Recognition of an Rrf2 family regulator by a nanobody

The surface this nanobody covers is largely helical and mixes nonpolar side chains with amides and charged groups. It belongs to an Rrf2 family transcriptional regulator from Bacteroidota and is built from stretches near both ends of the chain. All structures and binding effects here are computed predictions, not measurements.

Target sequence: MLTKTSEYALRSIVYVAMQAAEGKKIGIKEIAKELELPLHFIGKILQDLVRKGIIASIKGPNGGFYLSRPASEITIMEVVRVIDGVEAFKRCGLGLKHCSDTHPCPLHHDFKKYRDGLATLFSTKTIRDLVQDIQNGHAFIRNRPETAAMSFMISPDIDKLPDENF

Starting nanobody: QVQLVETGGGLVQPGGSLRLSCTASGFTFSVYQMHWVRQAPGKGLEWLSGISPNGGNTFYADSVKGRFTISRDNAKNTLYLQMNSLQPDDTAVYFCAKHKSIFSESGSFYWGQGTQVTVSS

A model of the two together, with the target as the first chain:
Amino acid sequence: MLTKTSEYALRSIVYVAMQAAEGKKIGIKEIAKELELPLHFIGKILQDLVRKGIIASIKGPNGGFYLSRPASEITIMEVVRVIDGVEAFKRCGLGLKHCSDTHPCPLHHDFKKYRDGLATLFSTKTIRDLVQDIQNGHAFIRNRPETAAMSFMISPDIDKLPDENF
Amino acid sequence: QVQLVETGGGLVQPGGSLRLSCTASGFTFSVYQMHWVRQAPGKGLEWLSGISPNGGNTFYADSVKGRFTISRDNAKNTLYLQMNSLQPDDTAVYFCAKHKSIFSESGSFYWGQGTQVTVSS
């Protein structure tokens, strides 16, 4: 399970990576607006990512943040470790502790299987993979029409007229 | 600031065709999913179609599937809706819509001013 801080770090890197494909560097204000977070909070996250060499920054009118390495070389696991350190792995292990340490339960092997699968996912998925899924419309940030889900695409928030949202 | 400007509406006969355009500015068009919605007289908004940022995947409401085609030209910052086999109940104001954030899962959108489409004999 990702911490909030790791989640926001990944979203920041993905947004920066998508803009880099368009030849753009992105400033902190635009990242904060996109993530709907206070500047000081996102600023701390971006400083950590710069310090650990995942992103870089340039000052000036054409400046901003960009990836310091190709998106294909940055795994989800690398970002999580930079943000949360080794404690992220310990918290995941503690989540499975109650299942079997003193008394094996039927779910013990299944919990271990899911935990190992998550670690594999994080170690194999890259920032480029995430960007490609969003660009192709396969990612979780786009609405997909399904028979049961089509009415949700615009129903709850569409009651407002368009002029209310500017 | 985000601007979306719809054009191409007008009066057309039943069975006719029309192509709408939406010109975008104030944001990086190519990184956002885009949508078409409409509002018929006396009715609420109806979602019609969506398109992925790179244009590789498209989505349609059942009411327009097979008749309408969404497309985009990222080099021109323009979204399109080709509407064929138009019927009187397609009469509406048509809006293009941009998600407020690539990470938003809700229906929070920026809208254009809309363009009127009228289908009548």
């Amino acid at each position: 399970m990702l911490t909030k801080t790791s989640e926001y770090a990944l979203r920041s890197i993905v947004y920066v990576a998508m803009q880099a494909a368009e030849g753009k560097k992105i400033g902190i204000k635009e990242i904060a607006k996109e993530l709907e977070l206070p500047l000081h909070f996102i600023g701390k996250i971006l400083q950590d990512l710069v310090r650990k060499g995942i992103i870089a920054s340039i000052k000036g009118p054409n400046g901003g943040f960009y990836l310091s390495r190709p998106a294909s070389e940055i795994t989800i696991m690398e970002v999580v470790r930079v943000i949360d350190g080794v404690e992220a792995f310990k918290r995941c292990g503690l989540g499975l502790k109650h299942c079997s340490d003193t008394h094996p339960c039927p779910l013990h092997h299944d919990f271990k299987k899911y935990r190992d699968g998550l670690a594999t996912l994080f170690s194999t998925k890259t920032i480029r993979d995430l960007v490609q899924d969003i660009q192709n419309g396969h990612a979780f940030i786009r609405n997909r029409p399904e028979t049961a889900a089509m009415s949700f695409m615009i129903s709850p928030d569409i009651d407002k007229l368009p002029d209310e949202n500017f | 600031q985000v601007q979306l400007v719809e054009t191409g509406g007008g009066l057309v006969q039943p069975g006719g065709s029309l192509r709408l355009s939406c010109t975008a500015s104030g944001f990086t068009f190519s990184v956002y999913q885009m949508h078409w919605v409409r509002q018929a007289p006396g009715k609420g908004l109806e979602w019609l179609s969506g398109i992925s940022p790179n244009g590789g995947n498209t989505f349609y409401a059942d009411s327009v599937k097979g008749r309408f085609t969404i497309s985009r030209d990222n080099a021109k910052n323009t979204l399109y809706l080709q509407m064929n086999s138009l019927q009187p109940d397609d009469t509406a104001v048509y809006f293009c819509a941009k998600h407020k954030s690539i990470f938003s899962e809700s229906g929070s959108f920026y809208w254009g001013q809309g363009t009127q489409v009228t289908v009548s004999s």

Residues are numbered sequentially along each chain, not by an antibody scheme. Each round alters the incumbent, the best design so far, within its binding loops, CDR1 to CDR3.

Round 1. If tyrosine 32 is changed to asparagine and phenylalanine 103 to tyrosine, binding is predicted to weaken greatly. In the incumbent, Tyr32 hydrogen-bonds to target Glu34, while Phe103 rests against target Arg11, Tyr15, Glu34, Leu35 and Ile141. The variant cannot be placed reliably and is dropped. Asparagine may fall short of the glutamate, or the added hydroxyl may fit poorly at the ring's site.

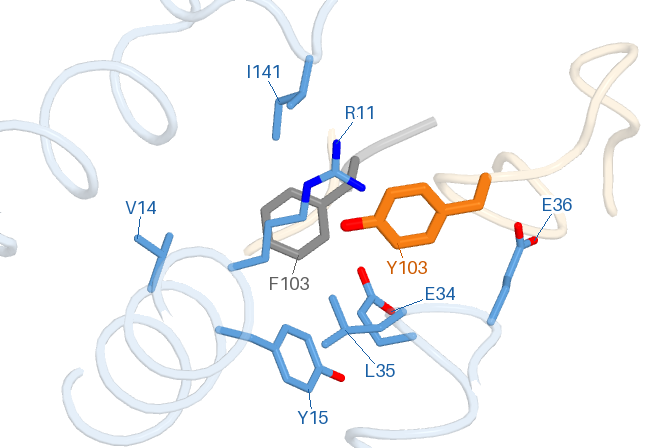
Phenylalanine 103 (old side chain, gray) to tyrosine (new, orange) is overlaid on the earlier pose, with target residues including Arg11, Tyr15 and Leu35 in blue. Dashes in these pictures mark polar contacts in a single prediction; the description keeps to bonds found in a majority of the models.

Round 2. Change proline 53 to leucine and phenylalanine 109 to asparagine, and the result is a steep decline in predicted binding. The binder's Pro53 lies against target Ile134 and Gln135, whereas its Phe109 has no lasting partner. Suspicion falls on the proline change, but this round neither isolates it nor yields a dependable complex. The incumbent stands.

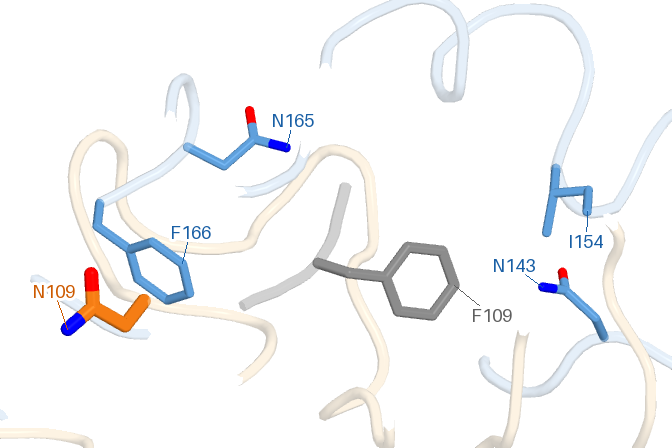
Phenylalanine 109 to asparagine is overlaid on the earlier pose, near target Asn143, Ile154 and Phe166.

Round 3. The model indicates that serine 52 to threonine, with serine 106 to asparagine, severely weakens the interface. The binder's Ser52 sits against target Asn136, and its Ser106 makes no consistent contact. Threonine's extra methyl group could crowd the former site, though the variant's placement is too uncertain to confirm this. Neither change is kept.

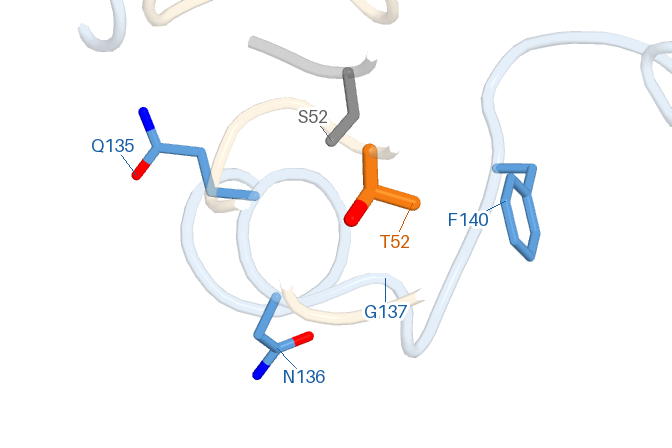
Serine 52 to threonine appears beside target Gln135, Asn136 and Phe140.

Round 4. By the model's estimate, glycine 56 to asparagine boosts binding. This CDR2 position goes from having no regular partner to merely grazing target Asn136, which hardly explains the gain. The binder also shifts, bringing its Thr28 against target Lys24 and its Ser101 against target Glu34, so the benefit may be indirect. This variant becomes the incumbent.

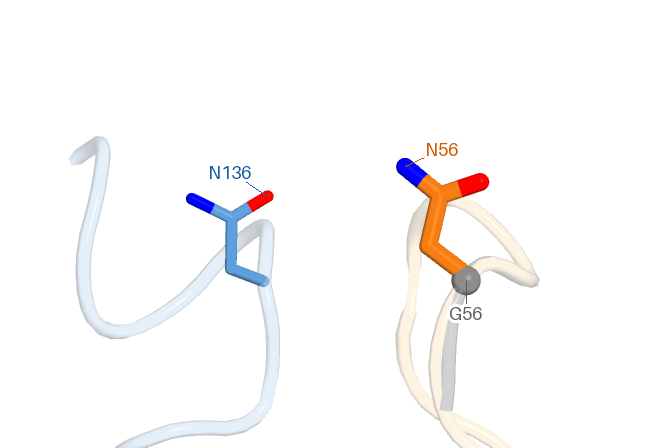
Glycine 56 to asparagine is shown near target Asn136, with the earlier binder superposed on the variant's pose.

Round 5. The binder is changed from tyrosine 110 to histidine, and what follows is a large predicted impairment. In the incumbent, Tyr110 only brushes target Lys33, yet the variant finds no convincing orientation. So slight a contact does not account for the loss. Tyrosine stays.

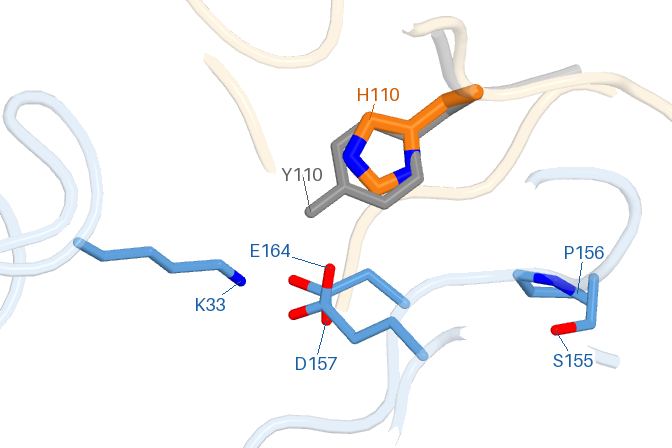
Tyrosine 110 to histidine is overlaid on the earlier pose, near target Lys33, Pro156 and Asp157.

Round 6. Threonine 28 to asparagine renders the binder far less potent in modelled binding. In CDR1, Thr28 hydrogen-bonds to target Gln19 and Lys24 and nestles against them and Glu22. With asparagine, no trustworthy complex emerges, and the change is discarded. Both side chains are polar, so threonine's branched shape and the position of its hydroxyl probably matter more than polarity alone.

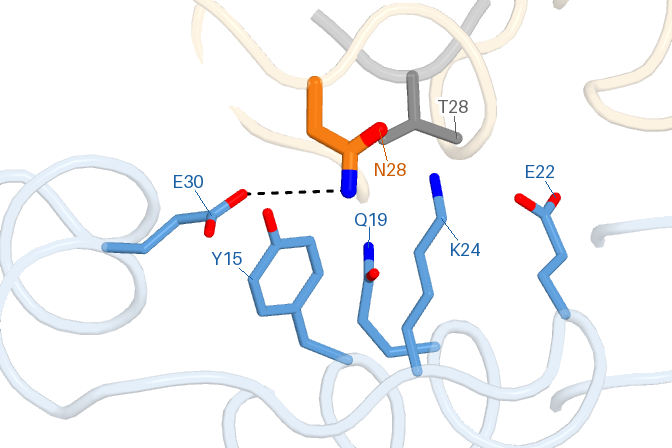
Threonine 28 to asparagine appears with target Gln19, Glu22 and Lys24.

Round 7. If tyrosine 32 is changed to asparagine and phenylalanine 59 to serine, binding is expected to weaken sharply. The binder's Phe59 has no persistent contact at this stage, while its Tyr32 still bonds to target Glu34. As in round 1, a design with Asn32 cannot be positioned with confidence, which implicates that change without isolating it. The incumbent holds.

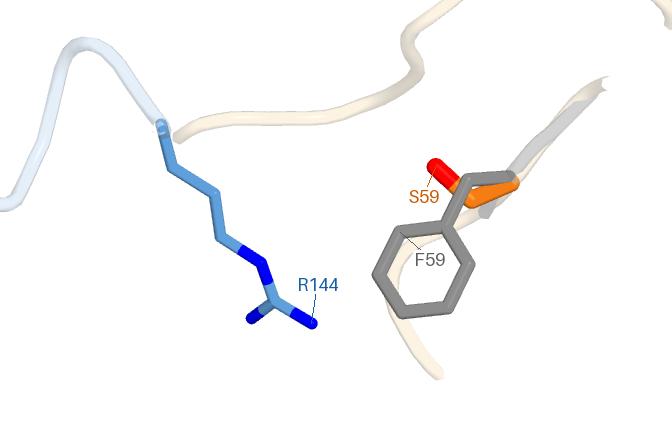
Phenylalanine 59 to serine is overlaid on the earlier pose, near target Arg144.

Round 8. Change glycine 107 to isoleucine, and the result is a large fall in computed binding. In CDR3, Gly107 just skims target Ala148. A bulky, branched residue may lack room there, or may forbid a backbone turn that glycine allows. The variant has no well-defined binding mode and is set aside.

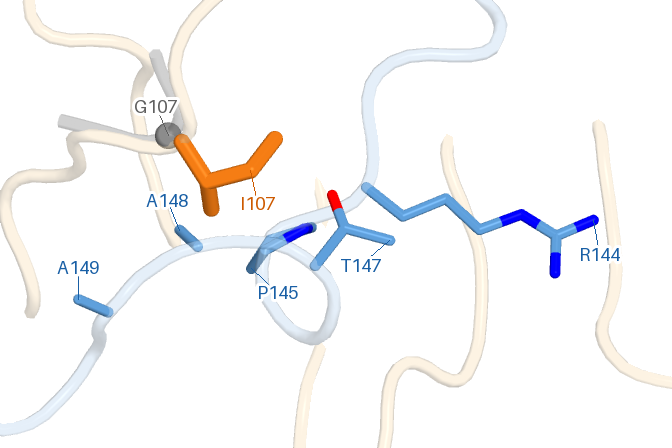
Glycine 107 to isoleucine is overlaid on the earlier pose, near target Pro145, Ala148 and Ala149.

Round 9. The model indicates that serine 52 to arginine, with isoleucine 102 to valine, greatly weakens the interface. The incumbent's Ser52 meets target Asn136, and its Ile102 leans on target Tyr15 while bonding through its backbone to target Glu34. The variant has no credible placement and is dropped. Crowding at position 52 would fit round 3 as well, but valine's shorter reach could also contribute.

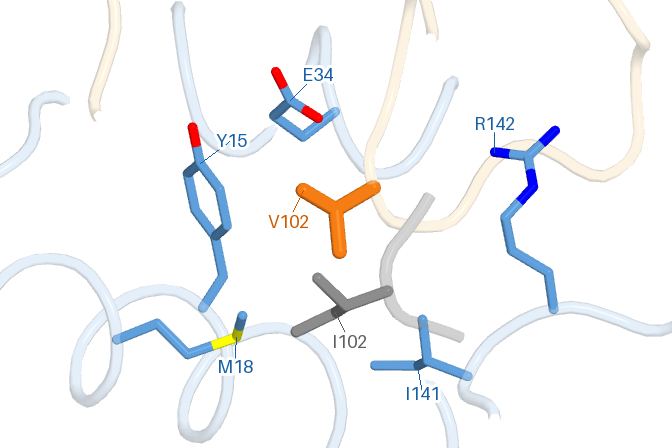
Isoleucine 102 to valine appears among target Tyr15, Met18 and Glu34.

Round 10. By the model's estimate, proline 53 to leucine alone diminishes binding severely. The fit against target Ile134 and Gln135 gives way to an uncertain complex, so this change could suffice to explain round 2. Leucine is also nonpolar, which suggests that proline's compactness or its restraint of the backbone is what counts. Proline stays.

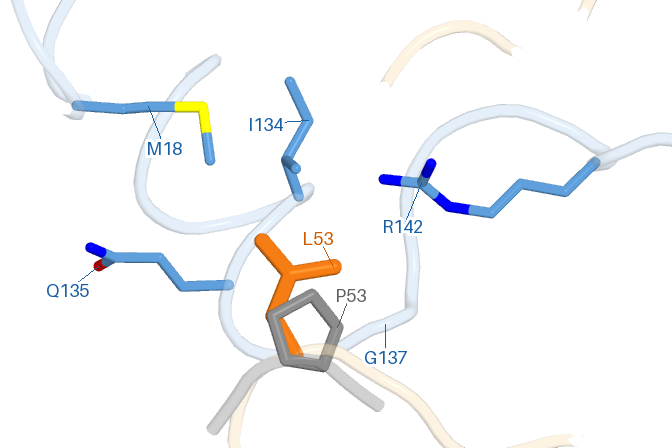
Proline 53 to leucine appears beside target Met18, Ile134 and Gln135.

Round 11. The binder takes two changes, glutamine 33 to methionine and glutamate 105 to proline, and what follows is enhanced predicted binding. Before, its Gln33 touches target Ile141 and its Glu105 lies on target Phe140. After a shift in pose, Met33 and the binder's His35 meet Phe140, while Pro105 only grazes target Phe152. Binder Ile102 and Phe103 gain target Ile134, though binder Ser101 loses its packing with target Glu34. An aromatic ring plausibly prefers methionine to a carboxylate as its neighbour, but neither change is tested alone. Both enter the incumbent.

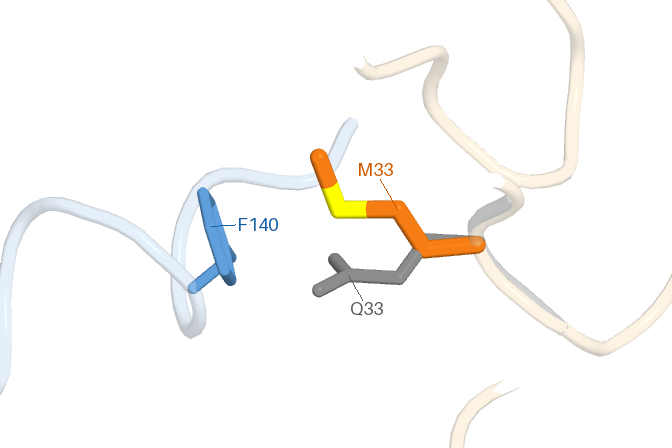
Glutamine 33 to methionine is shown near target Phe140, with the earlier binder superposed on the variant's pose.

Round 12. Isoleucine 102 to methionine leaves the binder about equally potent in modelled binding. Methionine keeps the contact with target Tyr15 and the backbone bond to target Glu34, but trades target Ile134 for Met18. Binder Phe103 exchanges target Ile134 for Tyr15, and binder His35 loses target Phe140. The gains and losses apparently cancel, and the incumbent retains isoleucine.

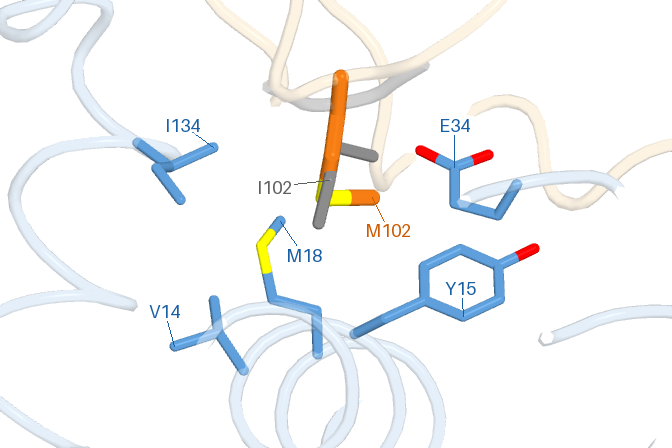
Isoleucine 102 to methionine appears among target Tyr15, Met18, Glu34 and Ile134.

Round 13. If valine 31 is changed to isoleucine and lysine 100 to arginine, binding is predicted to improve. Where Val31 touches only target Met18, the larger Ile31 also reaches target Tyr15 and Gln19. Where Lys100 scarcely meets target Glu34, Arg100 lies along target Glu36 and forms a salt bridge with it. The pose adjusts, and binder Phe103 gains target Tyr15. Fuller packing and charge pairing may each help, and both changes are carried forward.

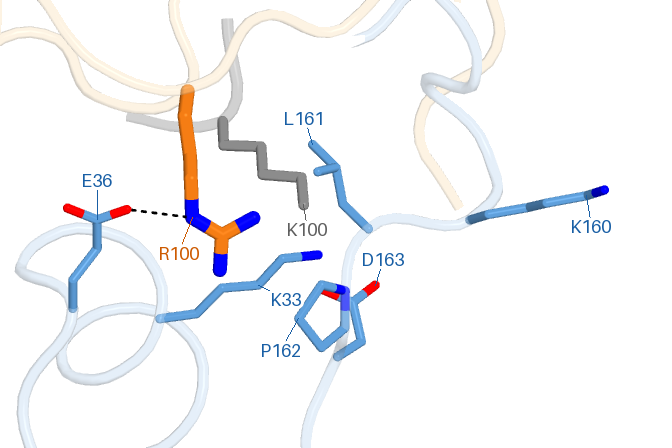
Lysine 100 to arginine appears with target Lys33, Glu36 and Leu161.

Round 14. Change proline 53 to leucine and phenylalanine 103 to asparagine, and the result is a heavy loss of predicted binding. The incumbent's Pro53 rests on target Ile134 and Gln135, and its Phe103 on target Arg11, Val14, Tyr15 and Ile134. A small amide should suit that largely nonpolar site poorly, but Leu53 is damaging by itself, so the cost of Asn103 is unknown. No reliable complex results, and the incumbent stands.

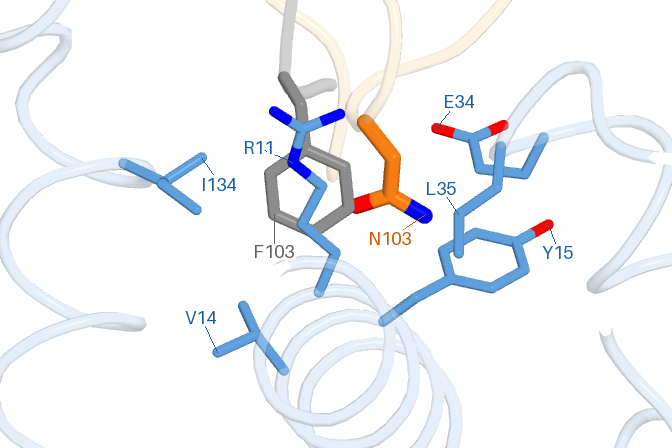
Phenylalanine 103 to asparagine is overlaid on the earlier pose, among target Arg11, Val14, Tyr15 and Ile134.

Round 15. The model indicates that threonine 28 to asparagine, with proline 53 to phenylalanine, weakens the interface greatly. In a shifted pose, Asn28 hydrogen-bonds to target Gln19 and Glu22, giving up threonine's bond to Lys24. Phe53 touches target Gln135 and bonds to its backbone, but lacks proline's contact with Ile134, and binder Asn54 loses its own backbone bonds to Gln135. Binder Met33 gains target Gly137, and binder Trp47 moves from target Pro145 to Phe140 and Met150. The new contacts seem not to repay those lost, and neither change is kept.

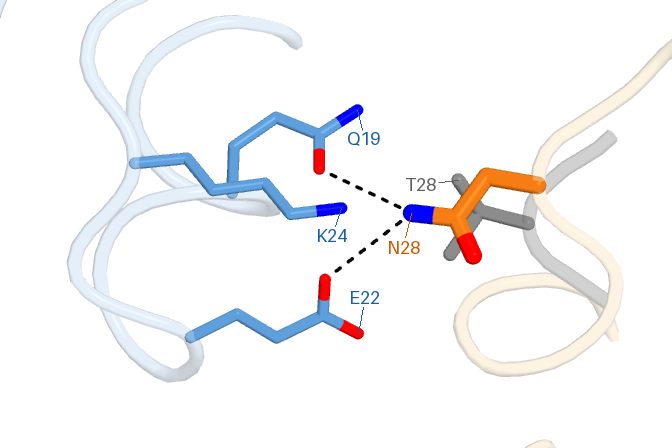
Threonine 28 to asparagine is shown beside target Gln19, Glu22 and Lys24.

The best design is the incumbent from round 13, carrying Ile31, Met33, Asn56, Arg100 and Pro105. It is predicted to bind far better than the starting nanobody, although confidence in its modelled interface is only moderate.

Final sequence: QVQLVETGGGLVQPGGSLRLSCTASGFTFSIYMMHWVRQAPGKGLEWLSGISPNGNNTFYADSVKGRFTISRDNAKNTLYLQMNSLQPDDTAVYFCAKHRSIFSPSGSFYWGQGTQVTVSS

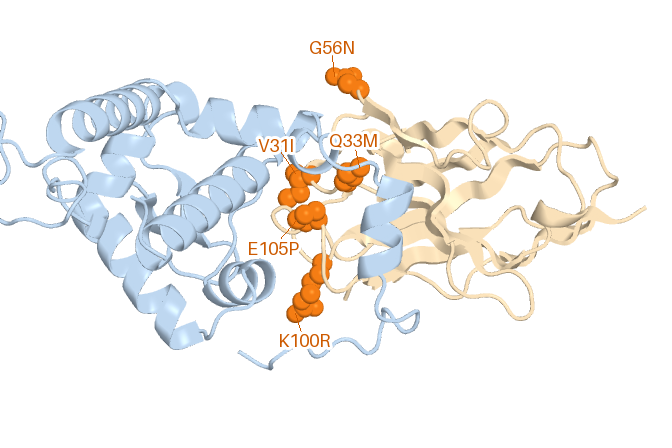
The final complex shows the target in pale blue and the binder in pale orange, with side chains that differ from the start as orange spheres.

The predictions favor nonpolar packing combined with closely fitted polar contacts. Aliphatic side chains at binder positions 31 and 102, with phenylalanine at 103, cover target Val14, Tyr15, Met18 and Ile134; isoleucine and methionine serve about equally at 102. Binder Met33, His99 and Pro105 gather around target Phe140 in the final model. Among the polar contacts, binder Thr28 bonds to target Gln19 and Lys24, binder Tyr32 and Ser101 bond to target Glu34, and binder Arg100 pairs with target Glu36. The evidence for Met33 with Pro105, and Ile31 with Arg100, applies to each pair together.

Along target Ile134 to Asn136, the predictions favor a CDR2 with compact Ser52 and Pro53, hydrogen-bonding Asn54 and Asn57, and asparagine at 56. They disfavor binder Asn28, Leu53, Ile107 and His110 individually, the last two showing that a lightly contacting position is not necessarily free to change. On the weaker evidence of paired changes, they also discourage enlarging the binder's Ser52 or replacing its Tyr32 or Phe103.